Student: The target is a DUF1269 domain-containing protein from Deinococcus, possibly just one domain of it: MAQPALTRASRATVAVIGPRALLSEPLVAAPLRAALDDLGLHGVFSHELPVADVLKRAERMEQPRATAGDRELFGAVSLLGGKGAVKGFVFVSGARDGATASALSRLAERQHKPTLLLSVDGQVDFPELAAFRDRVTLGGAARPAPGGVDSAEGEGA

The starting binder is an 84-residue minibinder: NDDEEEEEDEEEVREIKAFLNDEQIRKVVSVYREHREGGNVRKIYAQLLVFLDEEQYEFFINMDDEELMRVLDILEEEYDKENQ

Co-folded model of the target and the binder:
């Protein structure tokens, strides 16, 4: 009678983008994964992607002086940005790593899917994630909100 | 409970075989083999995302971790029998 699969909790997949060393740290990864899980989000962390595919996408980057870390971040965003299953991006940097935060901010500005920039410094609670979850799930997903990307980002910022 | 769970898992495997093509199945089995040790379910999900389309990927992530691992065990076993 009922369709059990349709009545079960459905998770929205979001990309978690950040430096491999940071995202591999259990004291960073565990609380963030727990927070995402508690909100019904399925996090795909950039350091867990197949490295060959990420680096292949990084070859499209036309900035030959980019660091290896910047290439990995760009490659992961390029790879996941094309996936309809990925409904949004969480960009994660260490609290004292301004260079990474700046690189992630530039990547986030180019996305028309919902984004969140997180700075981590050992915390276990991420109050910003609830509003991000709402943007990803309640806003009708990637419904025509992308139109704002061309207008907002192109006007002189 | 075990009997009902096993029947449900086998149903999921049949759905996977109907939903994925042969190359995708081979890749799923390969990903599982490489990452099952240590129980790294999160890495399995991340790897699957790369070669599955949206509906196929969502089929997998709507399983909980224990169900996923049981289903992939069955899929691997059947794949091996069919490819000996």
């Amino acid at each position: 009678m009922a369709q059990p699969a349709l009545t079960r909790a459905s998770r929205a997949t979001v990309a978690v983008i950040g430096p491999r060393a940071l995202l591999s740290e259990p004291l960073v990864a565990a609380p963030l994964r727990a927070a995402l899980d508690d909100l019904g989000l399925h996090g795909v962390f950039s350091h867990e992607l197949p490295v060959a595919d990420v680096l292949k996408r990084a070859e499209r980057m036309e900035q030959p002086r980019a660091t290896a870390g910047d290439r990995e971040l760009f490659g992961a965003v390029s790879l996941l940005g094309g996936k309809g299953a990925v409904k949004g991006f969480v960009f994660v940097s260490g609290a004292r790593d301004g260079a990474t935060a700046s690189a992630l901010s530039r990547l986030a500005e180019r996305q028309h899917k919902p984004t969140l920039l997180l700075s981590v410094d050992g915390q276990v609670d991420f109050p910003e994630l609830a509003a991000f979850r709402d943007r990803v799930t309640l806003g009708g997903a990637a419904r025509p909100a992308p139109g704002g990307v061309d207008s907002a980002e192109g006007e002189g910022a | 409970n075990d009997d009902e769970e096993e029947e449900e898992d086998e149903e999921e495997v049949r759905e996977i075989k109907a939903f994925l093509n042969d190359e995708q199945i081979r890749k799923v089995v390969s990903v599982y083999r490489e990452h099952r040790e240590g129980g790294n379910v999160r890495k399995i999900y991340a790897q699957l995302l790369v070669f599955l389309d949206e509906e196929q990927y969502e089929f997998f992530i709507n399983m909980d971790d224990e169900e996923l691992m049981r289903v992939l065990d069955i899929l691997e076993e059947e794949y091996d029998k069919e490819n000996q």

Where do they meet?

Tutor: Mainly along binder helices 3 and 4. In helix 3, L49 and V50 cover a hydrophobic patch formed by target V44, P50, L79, L80 and V86, while Q47 hydrogen-bonds to the backbone of target E48. In helix 4, Y57 lies against target T13, H42 and A85, and E54 forms a salt bridge with target K87. All structures and outcomes here are computed, not measured.

Student: What does the binder mutation N62V do?

Tutor: Predicted affinity is essentially unchanged, so the starting sequence remains the working design. In helix 4, valine packs against target A9 and S10, which asparagine only grazes, but to no evident benefit.

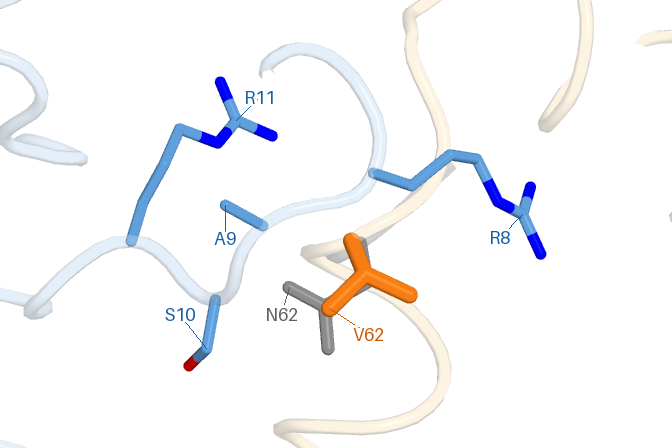
N62V beside target R8 to R11, with the old side chain gray, the new one orange and target residues blue. These views use one predicted model apiece and draw its polar contacts as dashes; the description keeps to bonds found in a majority of the models.

Student: And Q47N?

Tutor: It ranks better and becomes the working design. The shorter amide still rests on target P50 but gives up the hydrogen bond to the target E48 backbone. The contacts do not explain the gain.

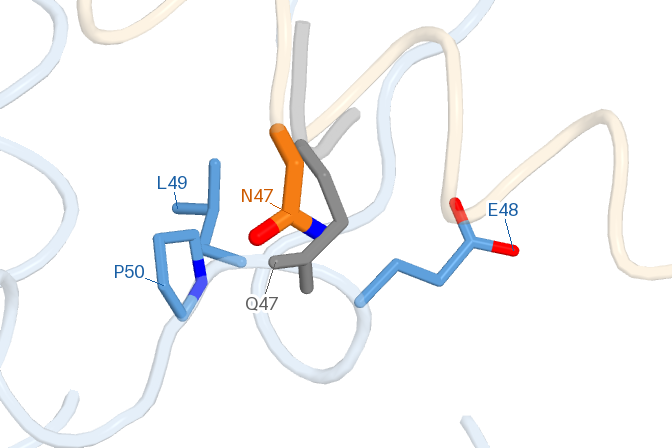
Q47N with target E48, L49 and P50.

Student: What about E8L/Y57K?

Tutor: Predicted affinity decreases sharply, and the variant is dropped. It has no reliable modelled position on the target. Binder E8, in helix 1, has no lasting contact to lose, whereas Y57 packs against target T13 and A85 and hydrogen-bonds to H42. Replacing that ring with a flexible, charged chain is the likelier cause, though neither mutation is tested alone.

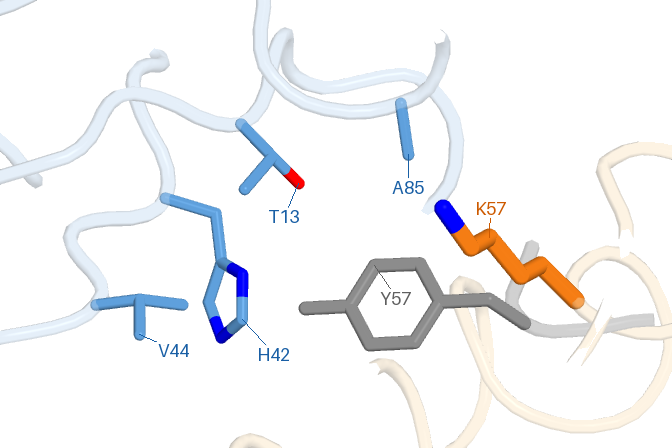
Y57K, overlaid on the earlier design's pose, with target T13, H42, V44 and A85.

Student: How does L52I fare?

Tutor: The predicted effect is negative, so leucine stays. This residue, in the loop after helix 3, goes from brushing target K83 to having no consistent contact. Binder F51 gains packing on target P50, and binder Y57 a hydrogen bond to target T13, so contacts explain little. Branching nearer the backbone may suit the loop poorly.

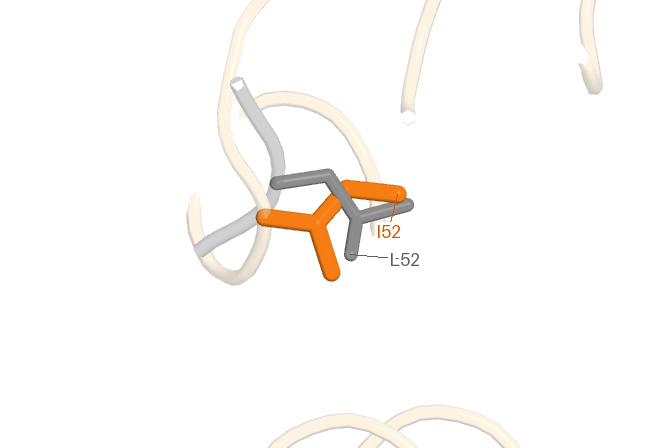
L52I, with no target residue near enough to draw.

Student: And L49F on the binder?

Tutor: It ranks far worse and is discarded. Phenylalanine keeps leucine's contacts with target L80, K83 and V86 but loses V44. Binder V50 also comes away from target L79, and binder Y57 stops packing on target T13. The ring is probably too bulky for this pocket and displaces its neighbours.

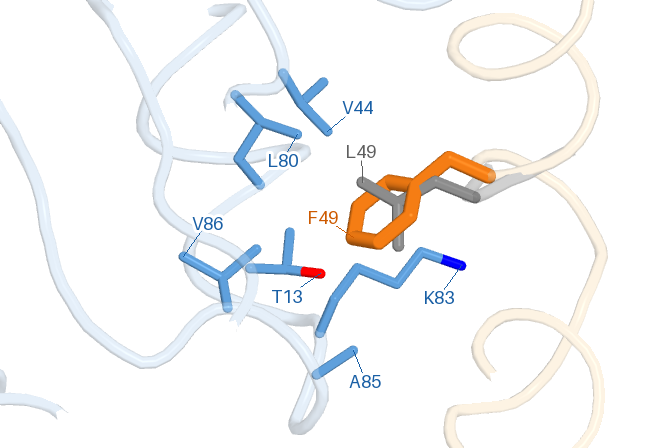
L49F amid target T13, V44, L80, K83, A85 and V86.

Student: What happens with N47H/N62R?

Tutor: Predicted affinity increases, and both mutations join the working design. Histidine lies on target P50, as asparagine does. Arginine trades light contact with target A9 and S10 for light contact with L6 and R8, and binder Y57 gains a hydrogen bond to target T13. Neither mutation can be credited alone.

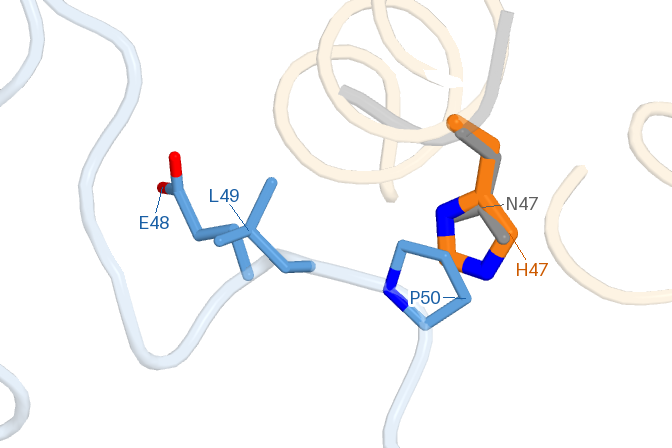
N47H with target E48, L49 and P50.

Student: And Y45E?

Tutor: The predicted effect is positive, so it is carried forward. Both side chains pack against target H42 from helix 3, and an acid may suit that histidine and the nearby target R11, although no salt bridge appears. Binder L49 and L52 make backbone hydrogen bonds to target K83, and binder Y57 gains packing on H42 while losing its bond to T13. Binder K43 leaves target E48.

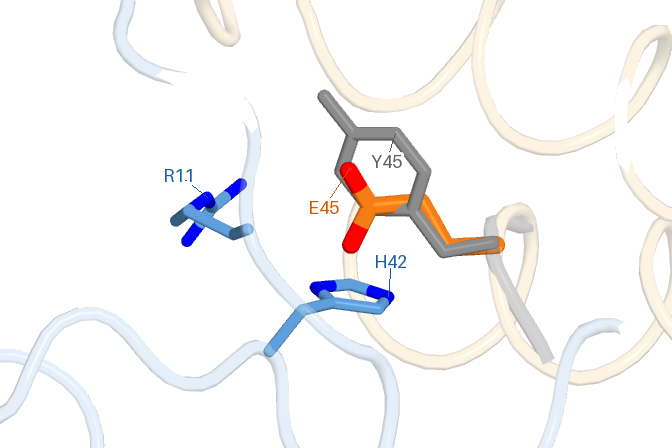
Y45E near target R11 and H42.

Student: What about E45D/F51E/E54R?

Tutor: This variant ranks far worse and is not kept. Aspartate still touches target H42, but binder E51 puts a negative charge near target D53, and binder R54 replaces the salt bridge to target K87 with a like-charge pairing. Backbone hydrogen bonds involving target E48 and K83 also go. Repulsion is a plausible cause, though the mutations cannot be separated.

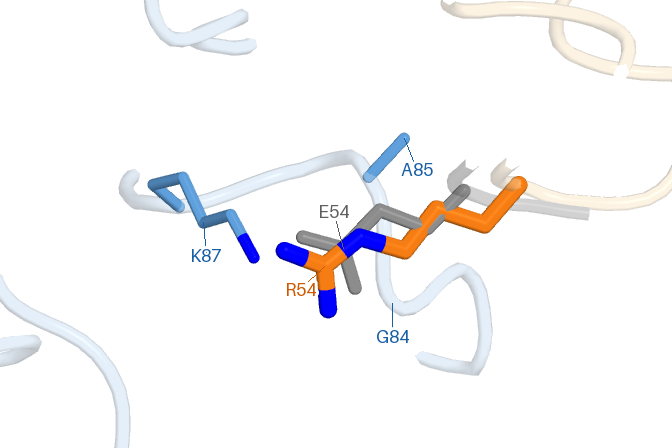
E54R with target G84, A85 and K87.

Student: How about A18K?

Tutor: The predicted effect is neutral, and alanine stays. Neither side chain makes lasting contact with the target from this spot in helix 1.

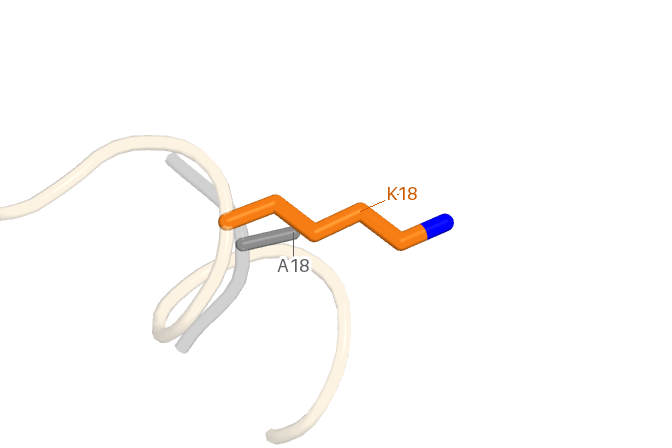
A18K, with no target residue within drawing range.

Student: And E15Y/E58D/I61L?

Tutor: Predicted affinity increases, making this the working design. Binder E15 has no regular contact, but tyrosine there packs along target M1, A2, Q3 and P4. Binder E11 and E12 now reach this N-terminal segment too, bringing helix 1 into the interface. In helix 4, D58 adds a hydrogen bond to target S10 that glutamate lacks, while L61 keeps isoleucine's packing on target H42 and backbone bond to R11. Binder Y57 loses target A85. The wider interface probably helps, but credit belongs to the set.

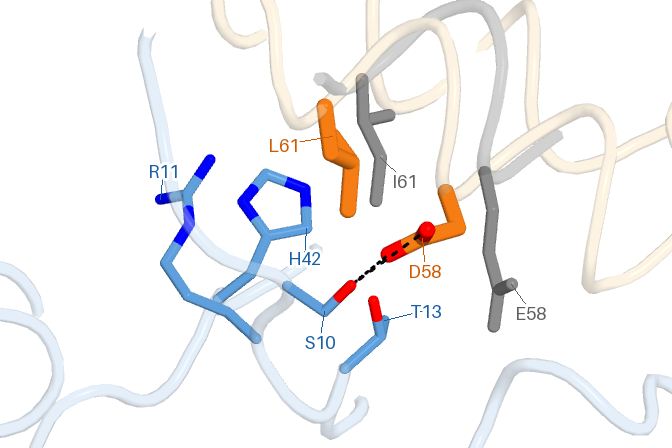
I61L and E58D with target S10, R11, T13 and H42.

Student: What does E12Y do?

Tutor: It ranks about the same and is not adopted. Tyrosine keeps the packing on target P4 and L6 and adds a hydrogen bond to the A5 backbone. Binder R62 loses its bond to target Q3, which may offset that.

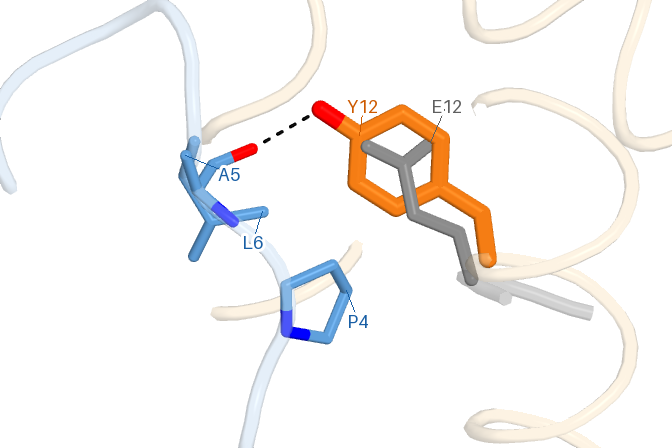
E12Y with target P4, A5 and L6.

Student: And R14D/A18K/E45F?

Tutor: Predicted affinity decreases, so the working design stands. Binder R14 skims target M1 and binder A18 now packs against it, but neither replacement holds on. Binder E11, E12 and Y15 also shed contacts with the target's N-terminus. Phenylalanine still meets target H42, without glutamate's charge. A18K is neutral earlier, but that is before helix 1 engages, so any of these could contribute.

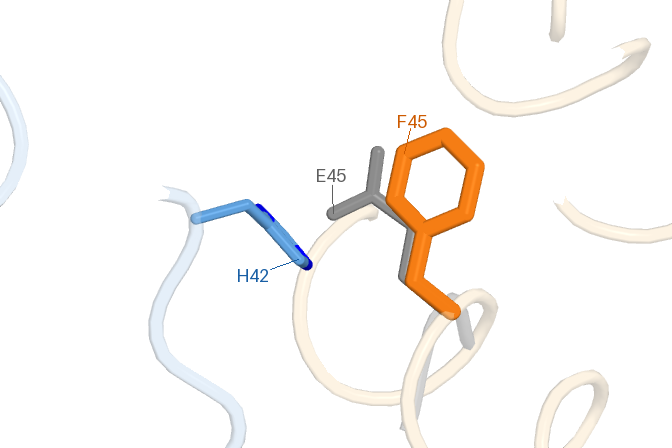
E45F beside target H42.

Student: What about E11D?

Tutor: Predicted affinity holds level, and glutamate is retained. The shorter acid only just reaches target P4, suggesting that this packing matters little.

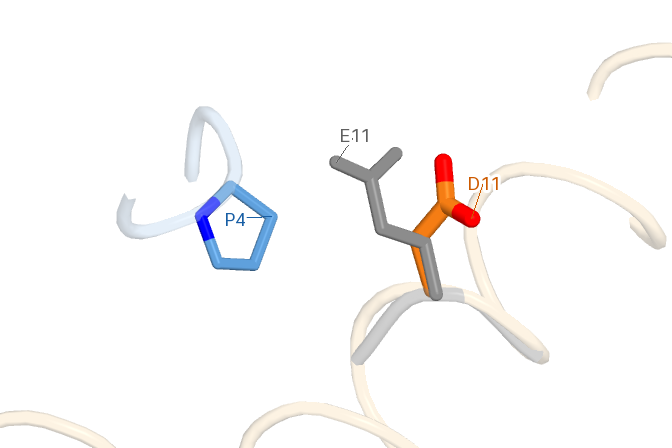
E11D beside target P4.

Student: And K43A/E45F/H47Q?

Tutor: The predicted effect is negative, and none is kept. Binder position 43 hardly touches target E48 either way, and F45 still packs on target H42. Glutamine keeps target P50 but lacks the bond to the E48 backbone that H47 makes in the working design. The backbone bond from binder L52 to target K83 goes too. Both variants containing E45F rank worse, which fits a preference for glutamate without isolating it.

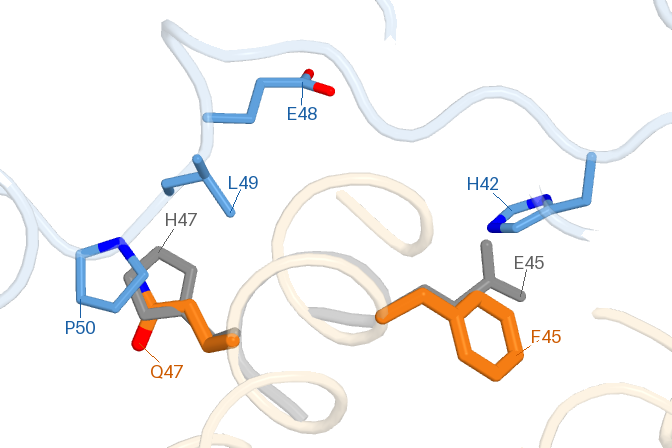
H47Q and E45F with target H42, E48, L49 and P50.

Student: How does R14M fare?

Tutor: The ranking hardly moves, so arginine stays. Methionine packs more fully against target M1, but a contact at the very end of a chain may be too mobile to add much.

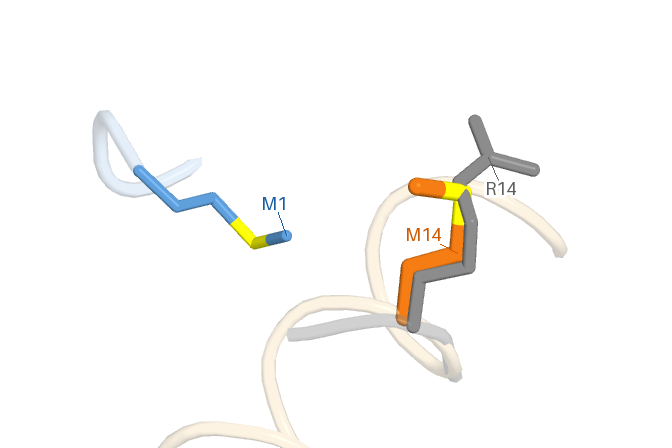
R14M beside target M1.

Student: And R62W?

Tutor: It ranks worse and is set aside. In the working design, binder R62 now lies along target L6, R8, A9 and S10, hydrogen-bonds to Q3, and pairs its backbone with T7 and R8. Tryptophan manages only packing on A5 and a backbone bond to R8, while binder E11 and E12 lose their hold on the same segment. A long, flexible side chain seems to fit this loop better than a broad ring.

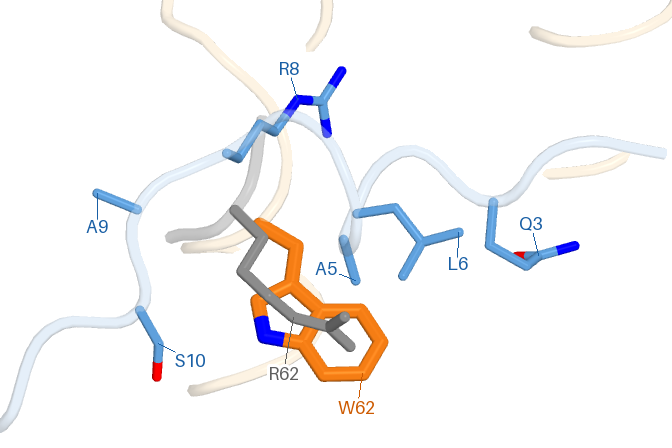
R62W with target Q3, A5, L6, R8, A9 and S10.

Student: What about V50I/D64E?

Tutor: The predicted effect is negligible, so neither is taken up. Isoleucine keeps valine's packing on target P50 and L79 and its backbone bond to K83, although binder L49 loses target V86. In the loop after helix 4, either acid rests on target T7.

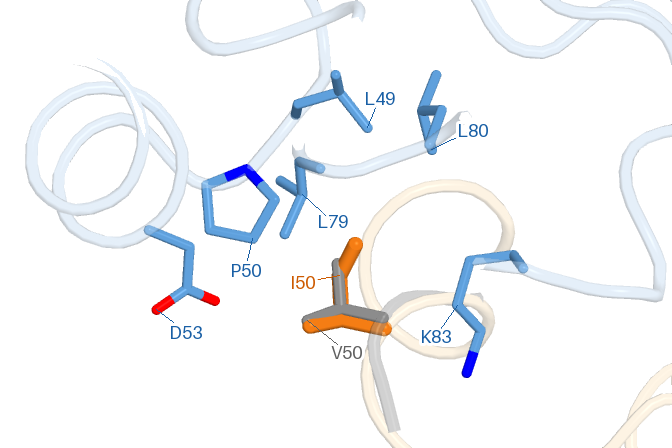
V50I with target L49, P50, D53, L79, L80 and K83.

Student: And E54W?

Tutor: Predicted affinity is about the same, and glutamate remains. Tryptophan gives up the salt bridge but packs against target G84, A85, K87, R143 and P144, and binder E55 and D58 also reach P144. The added packing may compensate for the lost charge pair.

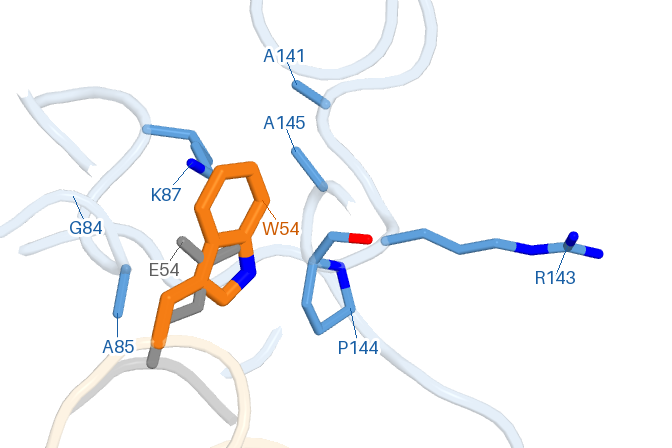
E54W with target G84, A85, K87, R143 and P144.

Student: Which design is best overall?

Tutor: The one carrying E15Y/Y45E/Q47H/E58D/I61L/N62R. It ranks far better than the start, and its interface is predicted with confidence. Its sequence is: NDDEEEEEDEEEVRYIKAFLNDEQIRKVVSVYREHREGGNVRKIEAHLLVFLDEEQYDFFLRMDDEELMRVLDILEEEYDKENQ

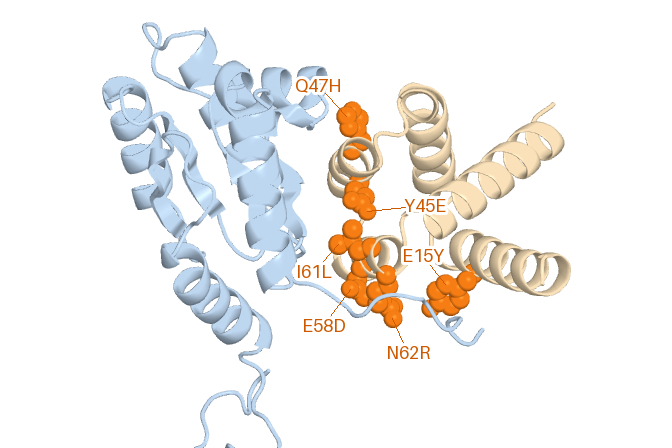
The final complex, with the target pale blue, the binder pale orange and side chains that differ from the start as orange spheres.

Student: So what does this target want from a binder?

Tutor: The predictions favor an aliphatic core: leucine at binder 49 against target V44, L80 and V86, and valine or isoleucine at 50 against target P50 and L79. Backbone hydrogen bonds to target K83 accompany it, with leucine preferred to isoleucine at binder 52.

Around target H42, they favor glutamate over tyrosine at binder 45, and retaining tyrosine at 57. At binder 47, asparagine outranks glutamine against target P50. Binder 54 accepts an acid that pairs with target K87 or a tryptophan that packs there.

They also favor engaging the target's N-terminal segment, with binder Y15 on its first residues, D58 bonding to target S10 and R62 lying along the loop. Those residues, like H47 and L61, arrive in combinations, so their individual contributions are uncertain.

Avoid phenylalanine at binder 49 and tryptophan at 62. On the weaker evidence of combined mutations, also avoid lysine at 57, phenylalanine at 45, and like charges facing target D53 or K87.